Q: The target is Replication protein O from Enterobacteriaceae: MHQQQKKPEQKKPSLSCEQVVEVYHRVLPEAQSIRILTDKRRALIRTFWQKAGKVTQQLDGHKFTLSDWESYLSYIATNCRWMLENRPDQRTGRTWRRKALEYFLNVDVYAKTREGACDDL

The starting nanobody, numbered sequentially along its chain, is: DVQLVESGGGLVQPGGSLRLSCAYSGSLYNDFWMDWYRQAPGKERELVAGIYLEDADYADSTNYADSVKGRFTISRDSAKNTVYLQMNSLKPEDTAVYYCNAYVPGPRGAEDYWGQGTQVTVSS

Predicted structure:
């Protein structure tokens, strides 16, 4: 009983989720790190790439690439420090946690960051 | 813009149960507090329960007012962008308008967003 050789298909260059995580850890060492690249995280990366691509196409006229990911996170590292620190909240006594990978993989965060809406005071 | 819509209020007898829902807009991210407040006539608004919606695989953090601890449970369904308040063993003093509140961090501190409220009445 055979099964299954898949028919050969032309392989397109694909996004490496491992490289996305490598850039994240290197550029934002102060953000929460991850140890396991789960299927959920892989799906979030792929979804983010598709959605961010629409934003980058609108703003810059090109696809969202690994280089764009690095630029986006590098901008945060310099201009959006509030995302990278645990911050006490004087009103409530709660502490705002530094952000993790999933936060940066949100297209609304990306769009607001490109608009300067997340910049430090 | 952020919008919060409460539902699930109503009239219930003492000892009964209700589940409140707060649906929040898809433009909100994780990493914020969703809190339930209540306000009875002639009283100040008070915190009832809160849940910190975790971004990573960590468990959400919760807290409760002493008056509801053990009777109320806050939880969420992130697939539906909804936070729930399960209210068991209801008492007449739980009668109030219940509001959900998103308390969202940003570069200028944190901002509040409020729903319009849902009435809970516990009466014979």
């Amino acid at each position: 009983m055979h099964q299954q050789q898949k028919k050969p298909e032309q392989k397109k260059p694909s996004l490496s989720c491992e490289q996305v995580v490598e850039v994240y850890h290197r550029v934002l060492p102060e953000a929460q790190s991850i140890r396991i690249l789960t299927d959920k995280r892989r799906a979030l990366i792929r979804t983010f790439w598709q959605k961010a691509g629409k934003v980058t196409q609108q703003l810059d006229g090109h696809k969202f690439t690994l280089s764009d990911w690095e630029s986006y996170l590098s901008y945060i590292a310099t201009n959006c420090r509030w995302m990278l620190e645990n911050r006490p909240d004087q009103r409530t006594g709660r502490t705002w946690r530094r952000k993790a990978l999933e936060y940066f993989l949100n297209v609304d965060v990306y769009a607001k960051t490109r608009e300067g809406a997340c910049d430090d005071l | 813009d952020v919008q919060l819509v409460e539902s699930g209020g109503g009239l219930v007898q003492p000892g009964g149960s209700l589940r409140l829902s707060c649906a929040y807009s898809g433009s909100l991210y994780n990493d914020f507090w969703m809190d339930w407040y209540r306000q009875a006539p002639g009283k100040e608004r008070e915190l009832v329960a809160g849940i910190y919606l975790e971004d990573a695989d960590y468990a959400d953090s919760t807290n409760y007012a002493d008056s509801v601890k053990g009777r109320f449970t806050i939880s969420r369904d992130s697939a539906k962008n909804t936070v729930y308040l399960q209210m068991n063993s209801l008492k007449p003093e739980d009668t109030a308008v219940y509001y959900c509140n998103a308390y969202v961090p940003g570069p200028r501190g944190a901002e509040d967003y409020w729903g319009q409220g849902t009435q809970v009445t516990v009466s014979s």

A: All structures and binding changes here are computed predictions, not laboratory measurements.

Q: What do the binder substitutions Asp55 to Leu and Gly106 to Glu do?

A: They are expected to help, and this becomes the running best. Leu55 in CDR2 rests on target Tyr103, removing a negative charge beside target Glu102. In CDR3, Glu106 trades a backbone hydrogen bond to target Arg87 for a salt bridge to Lys99, packing on Trp82 and Trp96, and a hydrogen bond to Trp96. Either substitution could explain the gain.

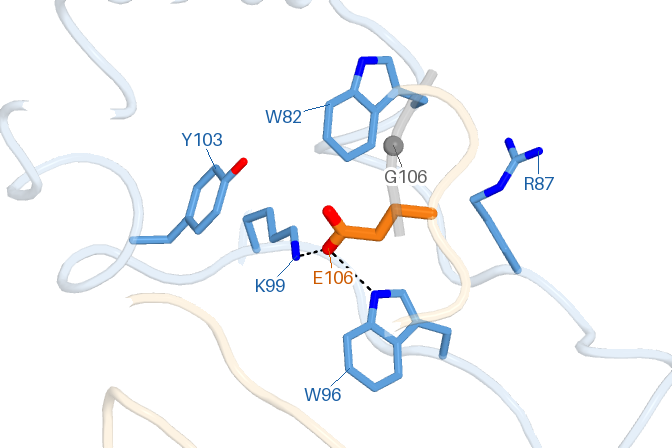
Gly106 to Glu, with the old residue gray, the new orange, and target Trp82, Arg87, Trp96 and Lys99 blue. In every panel, a dashed line is a polar contact in that particular model; the text follows the consensus of the predictions, so the two can differ.

Q: What about Tyr29 to His, Ala56 to Tyr and Tyr58 to His?

A: This design is predicted to bind worse, so the running best stands. Tyr56 reaches target Lys40 and Leu44, but His29 loses the backbone hydrogen bond to target Asn106, and His58 finds no lasting partner. Leu55 also leaves target Tyr103.

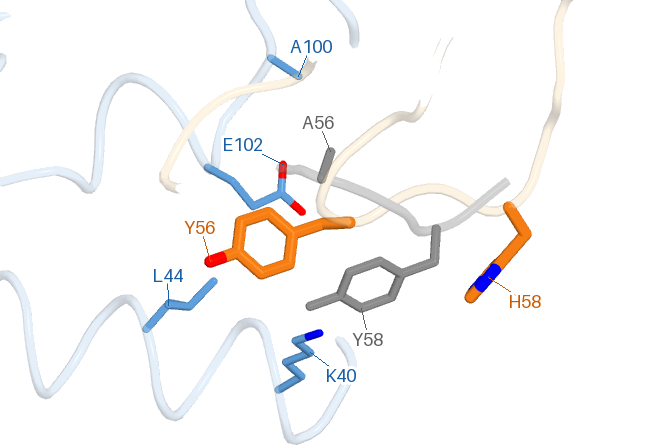
Ala56 to Tyr and Tyr58 to His, with target Lys40, Leu44 and Glu102.

Q: And Leu55 to Val with Arg108 to Gln?

A: The pair is expected to hurt and is dropped. Val55 meets target Glu102 instead of Tyr103, while Gln108 no longer packs against target Asp119 and Leu121. Both side chains may be too short.

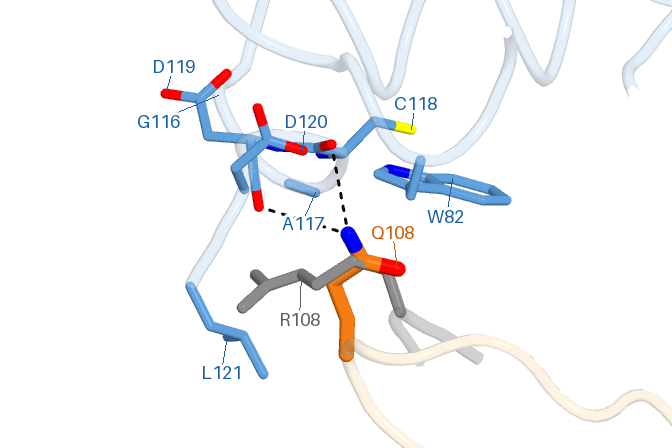
Arg108 to Gln, with target Trp82, Cys118, Asp119 and Leu121.

Q: How do Tyr52 to His, Tyr58 to Arg and Tyr103 to His fare?

A: Predicted binding is worse, so none is kept. The pose shifts, His52 loses tyrosine's packing on target Trp96 and Arg97, and Arg58 brings positive charge near that arginine. Both histidines form hydrogen bonds, apparently without compensating.

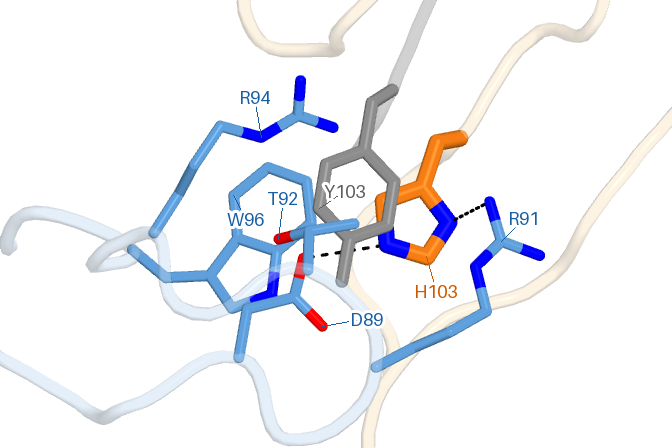
Tyr103 to His, with target Asp89, Arg91 and Trp96.

Q: What follows from Trp33 to Gln, Leu55 to Ile and Pro105 to Leu?

A: They are expected to hurt badly and are discarded. Gln33 hydrogen-bonds to target Arg94, but both it and Leu105 lose contact with target Trp96, and the binder moves. Ile55 still touches target Tyr103, so lost packing around the tryptophan seems the likelier cause.

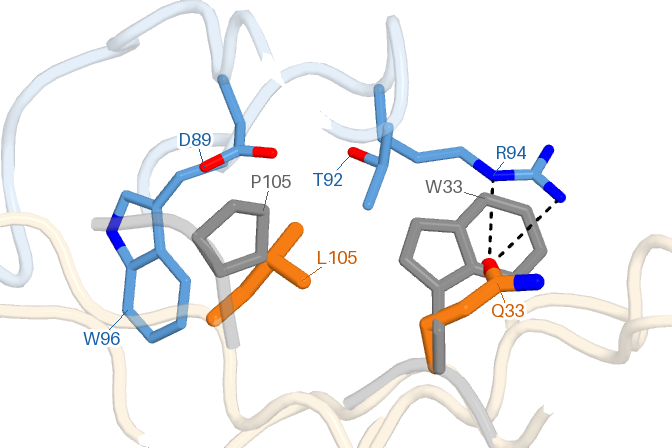
Trp33 to Gln and Pro105 to Leu near target Asp89, Arg94 and Trp96, with the old binder overlaid on the new pose.

Q: And Asn101 to Ser, Tyr103 to Ser and Val104 to Pro?

A: This variant is predicted to bind far worse and is set aside. Ser101 loses the hydrogen bond to target Arg91. Ser103, probably too small, gives up tyrosine's hydrogen bond to target Asp89 and its packing along Asp89, Arg91 and Thr92.

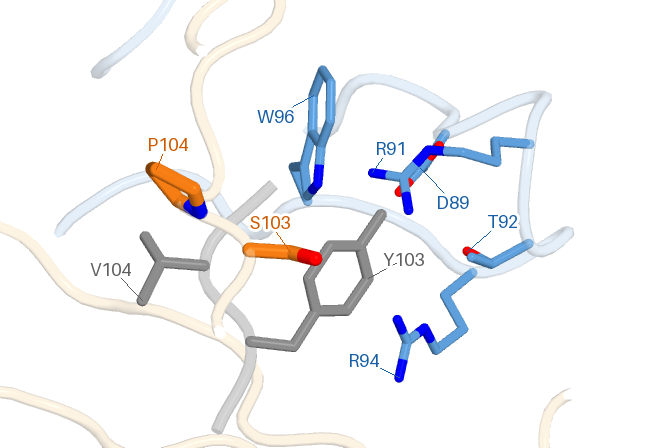
Tyr103 to Ser and Val104 to Pro, with target Asp89, Arg91, Thr92 and Trp96.

Q: What about Asp35 to Glu, Tyr52 to Arg and Glu54 to Met?

A: Far worse binding is predicted, and the running best stays. The binder cannot be placed reliably, so its new contacts are unknown. Asp35 and Glu54 form salt bridges with target Arg94 and Arg97 in the running best, so removing an acid and adding arginine plausibly mismatches this basic patch.

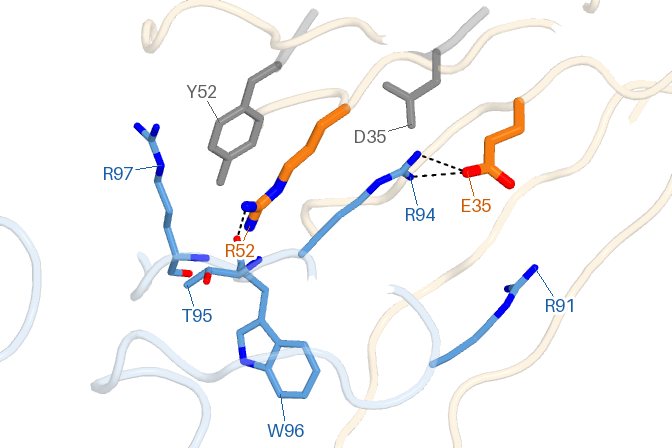
Tyr52 to Arg and Asp35 to Glu, with target Arg94, Trp96 and Arg97.

Q: Suppose the step is Asp35 to Trp, Tyr103 to Trp and Arg108 to Trp?

A: That is expected to hurt greatly and is not kept. Again no dependable pose emerges. Three bulky rings may disrupt polar pairings, including Asp35's with target Arg94, but that is conjecture.

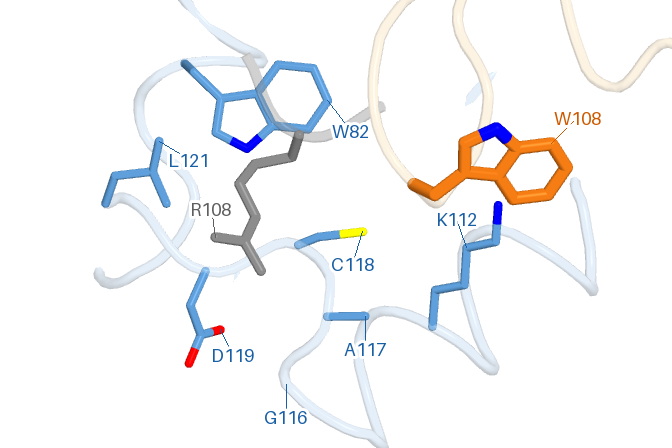
Arg108 to Trp near target Trp82, Cys118 and Leu121, with the variant overlaid on the earlier pose.

Q: And Phe32 to Tyr with Tyr103 to Pro?

A: The pair is predicted to bind much worse and is dropped. Binder position 32 only grazes target Trp96 either way. Pro103 touches that tryptophan in a shifted pose but abandons target Asp89, Arg91 and Thr92, which may be the larger cost.

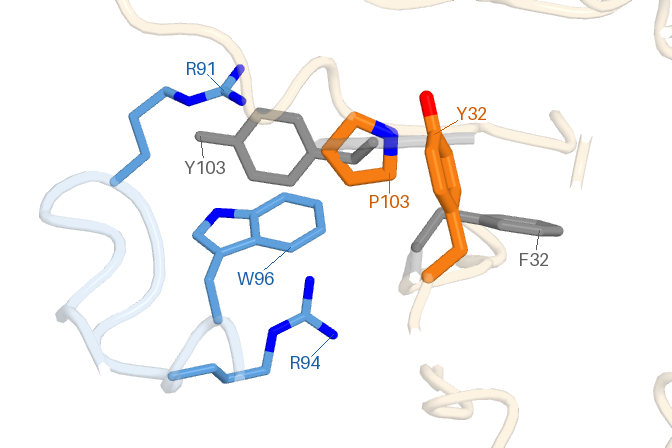
Tyr103 to Pro and Phe32 to Tyr near target Arg91, Arg94 and Trp96, with the old binder overlaid on the new pose.

Q: What do Leu55 to Phe, Tyr103 to Gln and Glu106 to Gly do?

A: They are expected to hurt, so nothing carries forward. The pose changes, with Phe55 still against target Tyr103 and Gln103 bonded to target Asp89. Gly106, however, loses the salt bridge to target Lys99 and the tryptophan packing, suggesting this patch favors an acid.

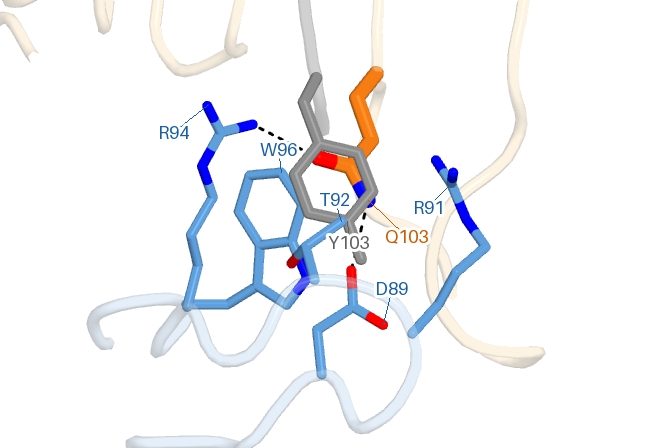
Tyr103 to Gln, with target Asp89, Arg94 and Trp96.

Q: How about Asn30 to Val, Tyr58 to Glu and Tyr103 to Asp?

A: Predicted binding is far worse, and all three are rejected. Val30 loses asparagine's contacts with target Lys99 and Tyr103, and Glu58 has no stable partner. Asp103 pairs with target Arg91 and Arg94 but sits near Asp89, which probably repels it.

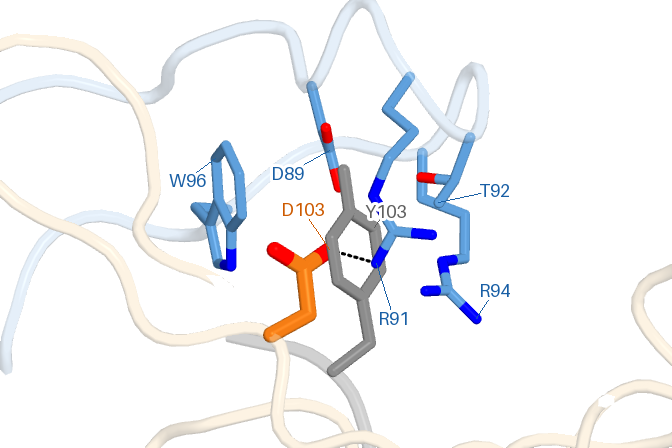
Tyr103 to Asp, with target Asp89, Arg91 and Arg94.

Q: And Tyr29 to Asn, Asp35 to Asn and Tyr103 to Leu?

A: This step is expected to hurt, leaving the running best unchanged. Asn29 adds hydrogen bonds to target Asn106 and Asp108. However, Asn35 reduces the salt bridge with target Arg94 to a hydrogen bond, and nonpolar Leu103 loses target Asp89.

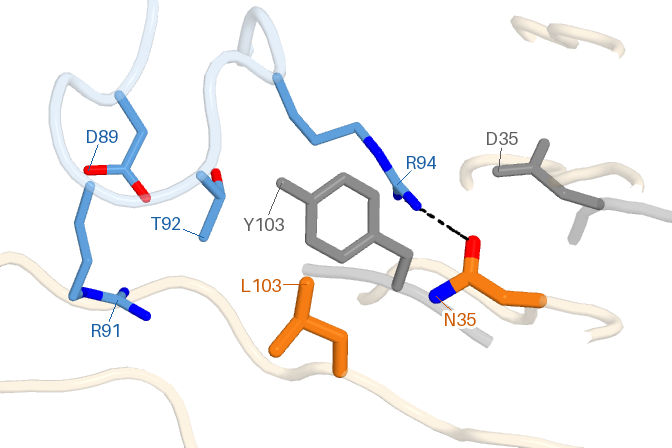
Tyr103 to Leu and Asp35 to Asn, with target Asp89, Thr92 and Arg94.

Q: What about Tyr29 to His, Tyr103 to Arg and Pro105 to Asp?

A: This design is predicted to bind better and becomes the running best. Arg103 forms a salt bridge with target Asp89, despite nearby Arg91. Asp105 lies against target Trp82 and Trp96 while pairing with Arg87 and Lys99, and His29 hydrogen-bonds to target Asp108 and Lys112. Better charge matching is a plausible reason, though no substitution is isolated.

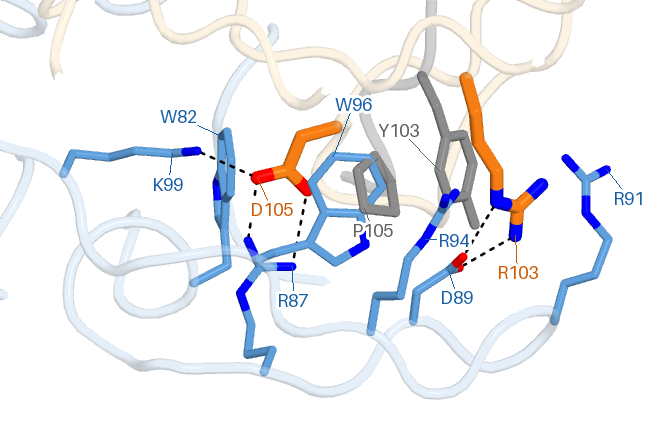
Tyr103 to Arg and Pro105 to Asp, with target Trp82, Arg87, Asp89, Trp96 and Lys99.

Q: How do His29 to Tyr, Tyr52 to Leu and Glu106 to Gly fare?

A: They are expected to help, and all enter the running best. Tyr29 packs against target Asp108 and Lys112, while Leu52 only brushes target Trp96, so the contacts do not readily explain the gain. Glu106 has little contact going into this step, perhaps because Asp105 now fills its role.

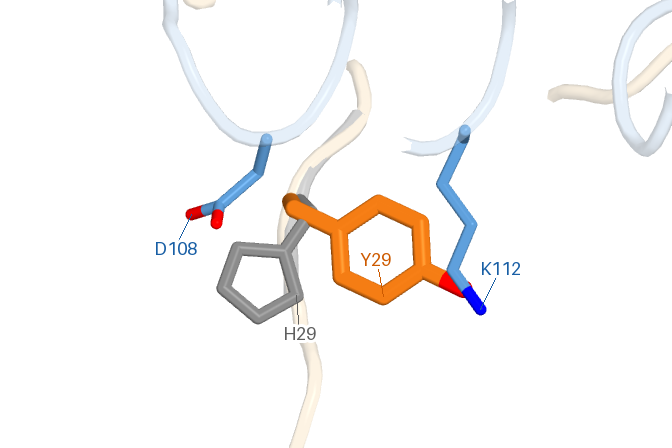
His29 to Tyr, with target Asp108 and Lys112.

Q: And Tyr29 to Phe, Ala56 to Pro and Arg103 to Glu?

A: Worse binding is predicted, so they are dropped. Phe29 and Pro56 both find packing, but Leu55 leaves target Tyr103 and Asn106. Glu103 pairs with target Arg91 and Arg94, yet probably turns attraction to Asp89 into repulsion.

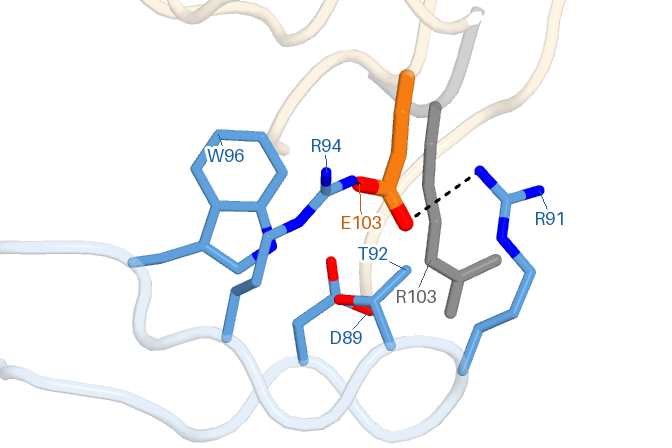
Arg103 to Glu, with target Asp89, Arg91 and Arg94.

Q: What happens with Leu55 to Asp and Asp105 to Pro?

A: These reversions are expected to hurt severely, and neither stays. Asp55 lies against target Glu102 instead of Tyr103 and Asn106. Pro105 keeps target Trp96 but loses Trp82 and both salt bridges. Each could contribute.

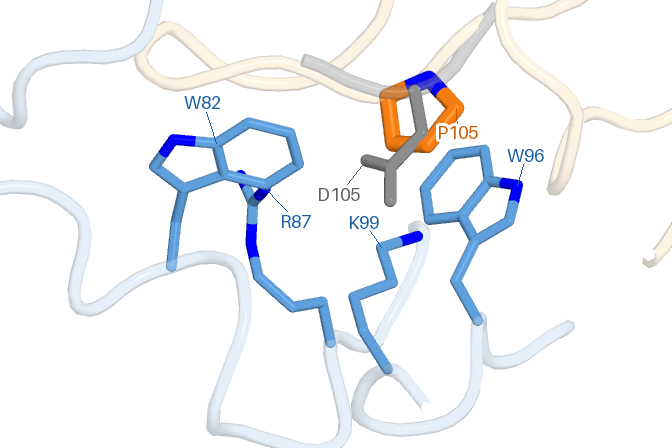
Asp105 to Pro, with target Trp82, Arg87, Trp96 and Lys99.

Q: And Leu55 to Trp, Tyr58 to Ile and Asp105 to Thr?

A: The variant is predicted to bind far worse and is discarded. Thr105 retains both target tryptophans but replaces two salt bridges with a hydrogen bond to target Lys99, suggesting that charge matters. Trp55 also loses target Tyr103, and Ile58 loses target Arg97, so the cause may be shared.

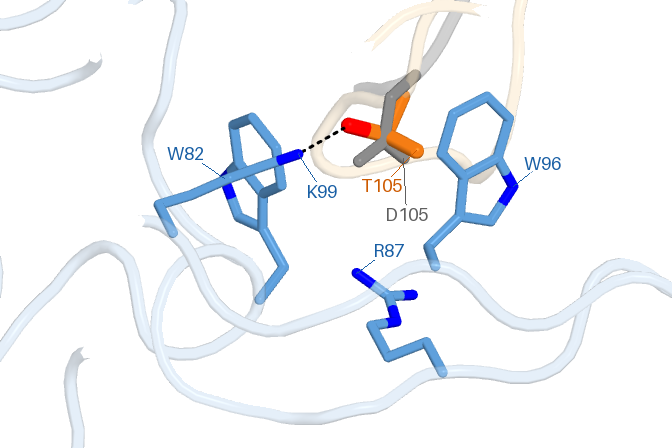
Asp105 to Thr, with target Trp82, Arg87, Trp96 and Lys99.

Q: Which design is best overall?

A: The one carrying Tyr52 to Leu, Asp55 to Leu, Tyr103 to Arg and Pro105 to Asp. It is predicted to bind far better than the start, with a confidently modelled interface.

Its sequence is: DVQLVESGGGLVQPGGSLRLSCAYSGSLYNDFWMDWYRQAPGKERELVAGILLELADYADSTNYADSVKGRFTISRDSAKNTVYLQMNSLKPEDTAVYYCNARVDGPRGAEDYWGQGTQVTVSS

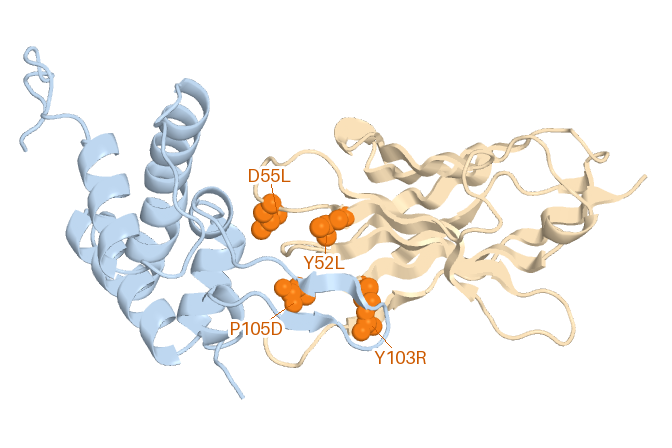
The final complex, with the target pale blue, the binder pale orange and side chains that differ from the start as orange spheres.

Q: What does this target want from a binder?

A: The predictions favor acids facing its basic residues: binder Asp105 at target Arg87 and Lys99, Asp31 at Lys99, Asp35 at Arg94, Glu54 at Arg97, Asp57 at Lys40 and Asp112 at Arg91. Binder position 103 instead favors arginine, facing target Asp89.

They also favor packing, with binder Trp33 on target Trp96, Pro107 on Trp82, Arg108 on Leu121, and a medium-sized, nonpolar Leu55 on Tyr103.

Because substitutions come in groups, individual preferences remain inferences. The predictions argue against acids at binder positions 55 and 103, small residues or proline at 103, giving up Trp33's ring, and leaving target Lys99 without an acidic partner in CDR3.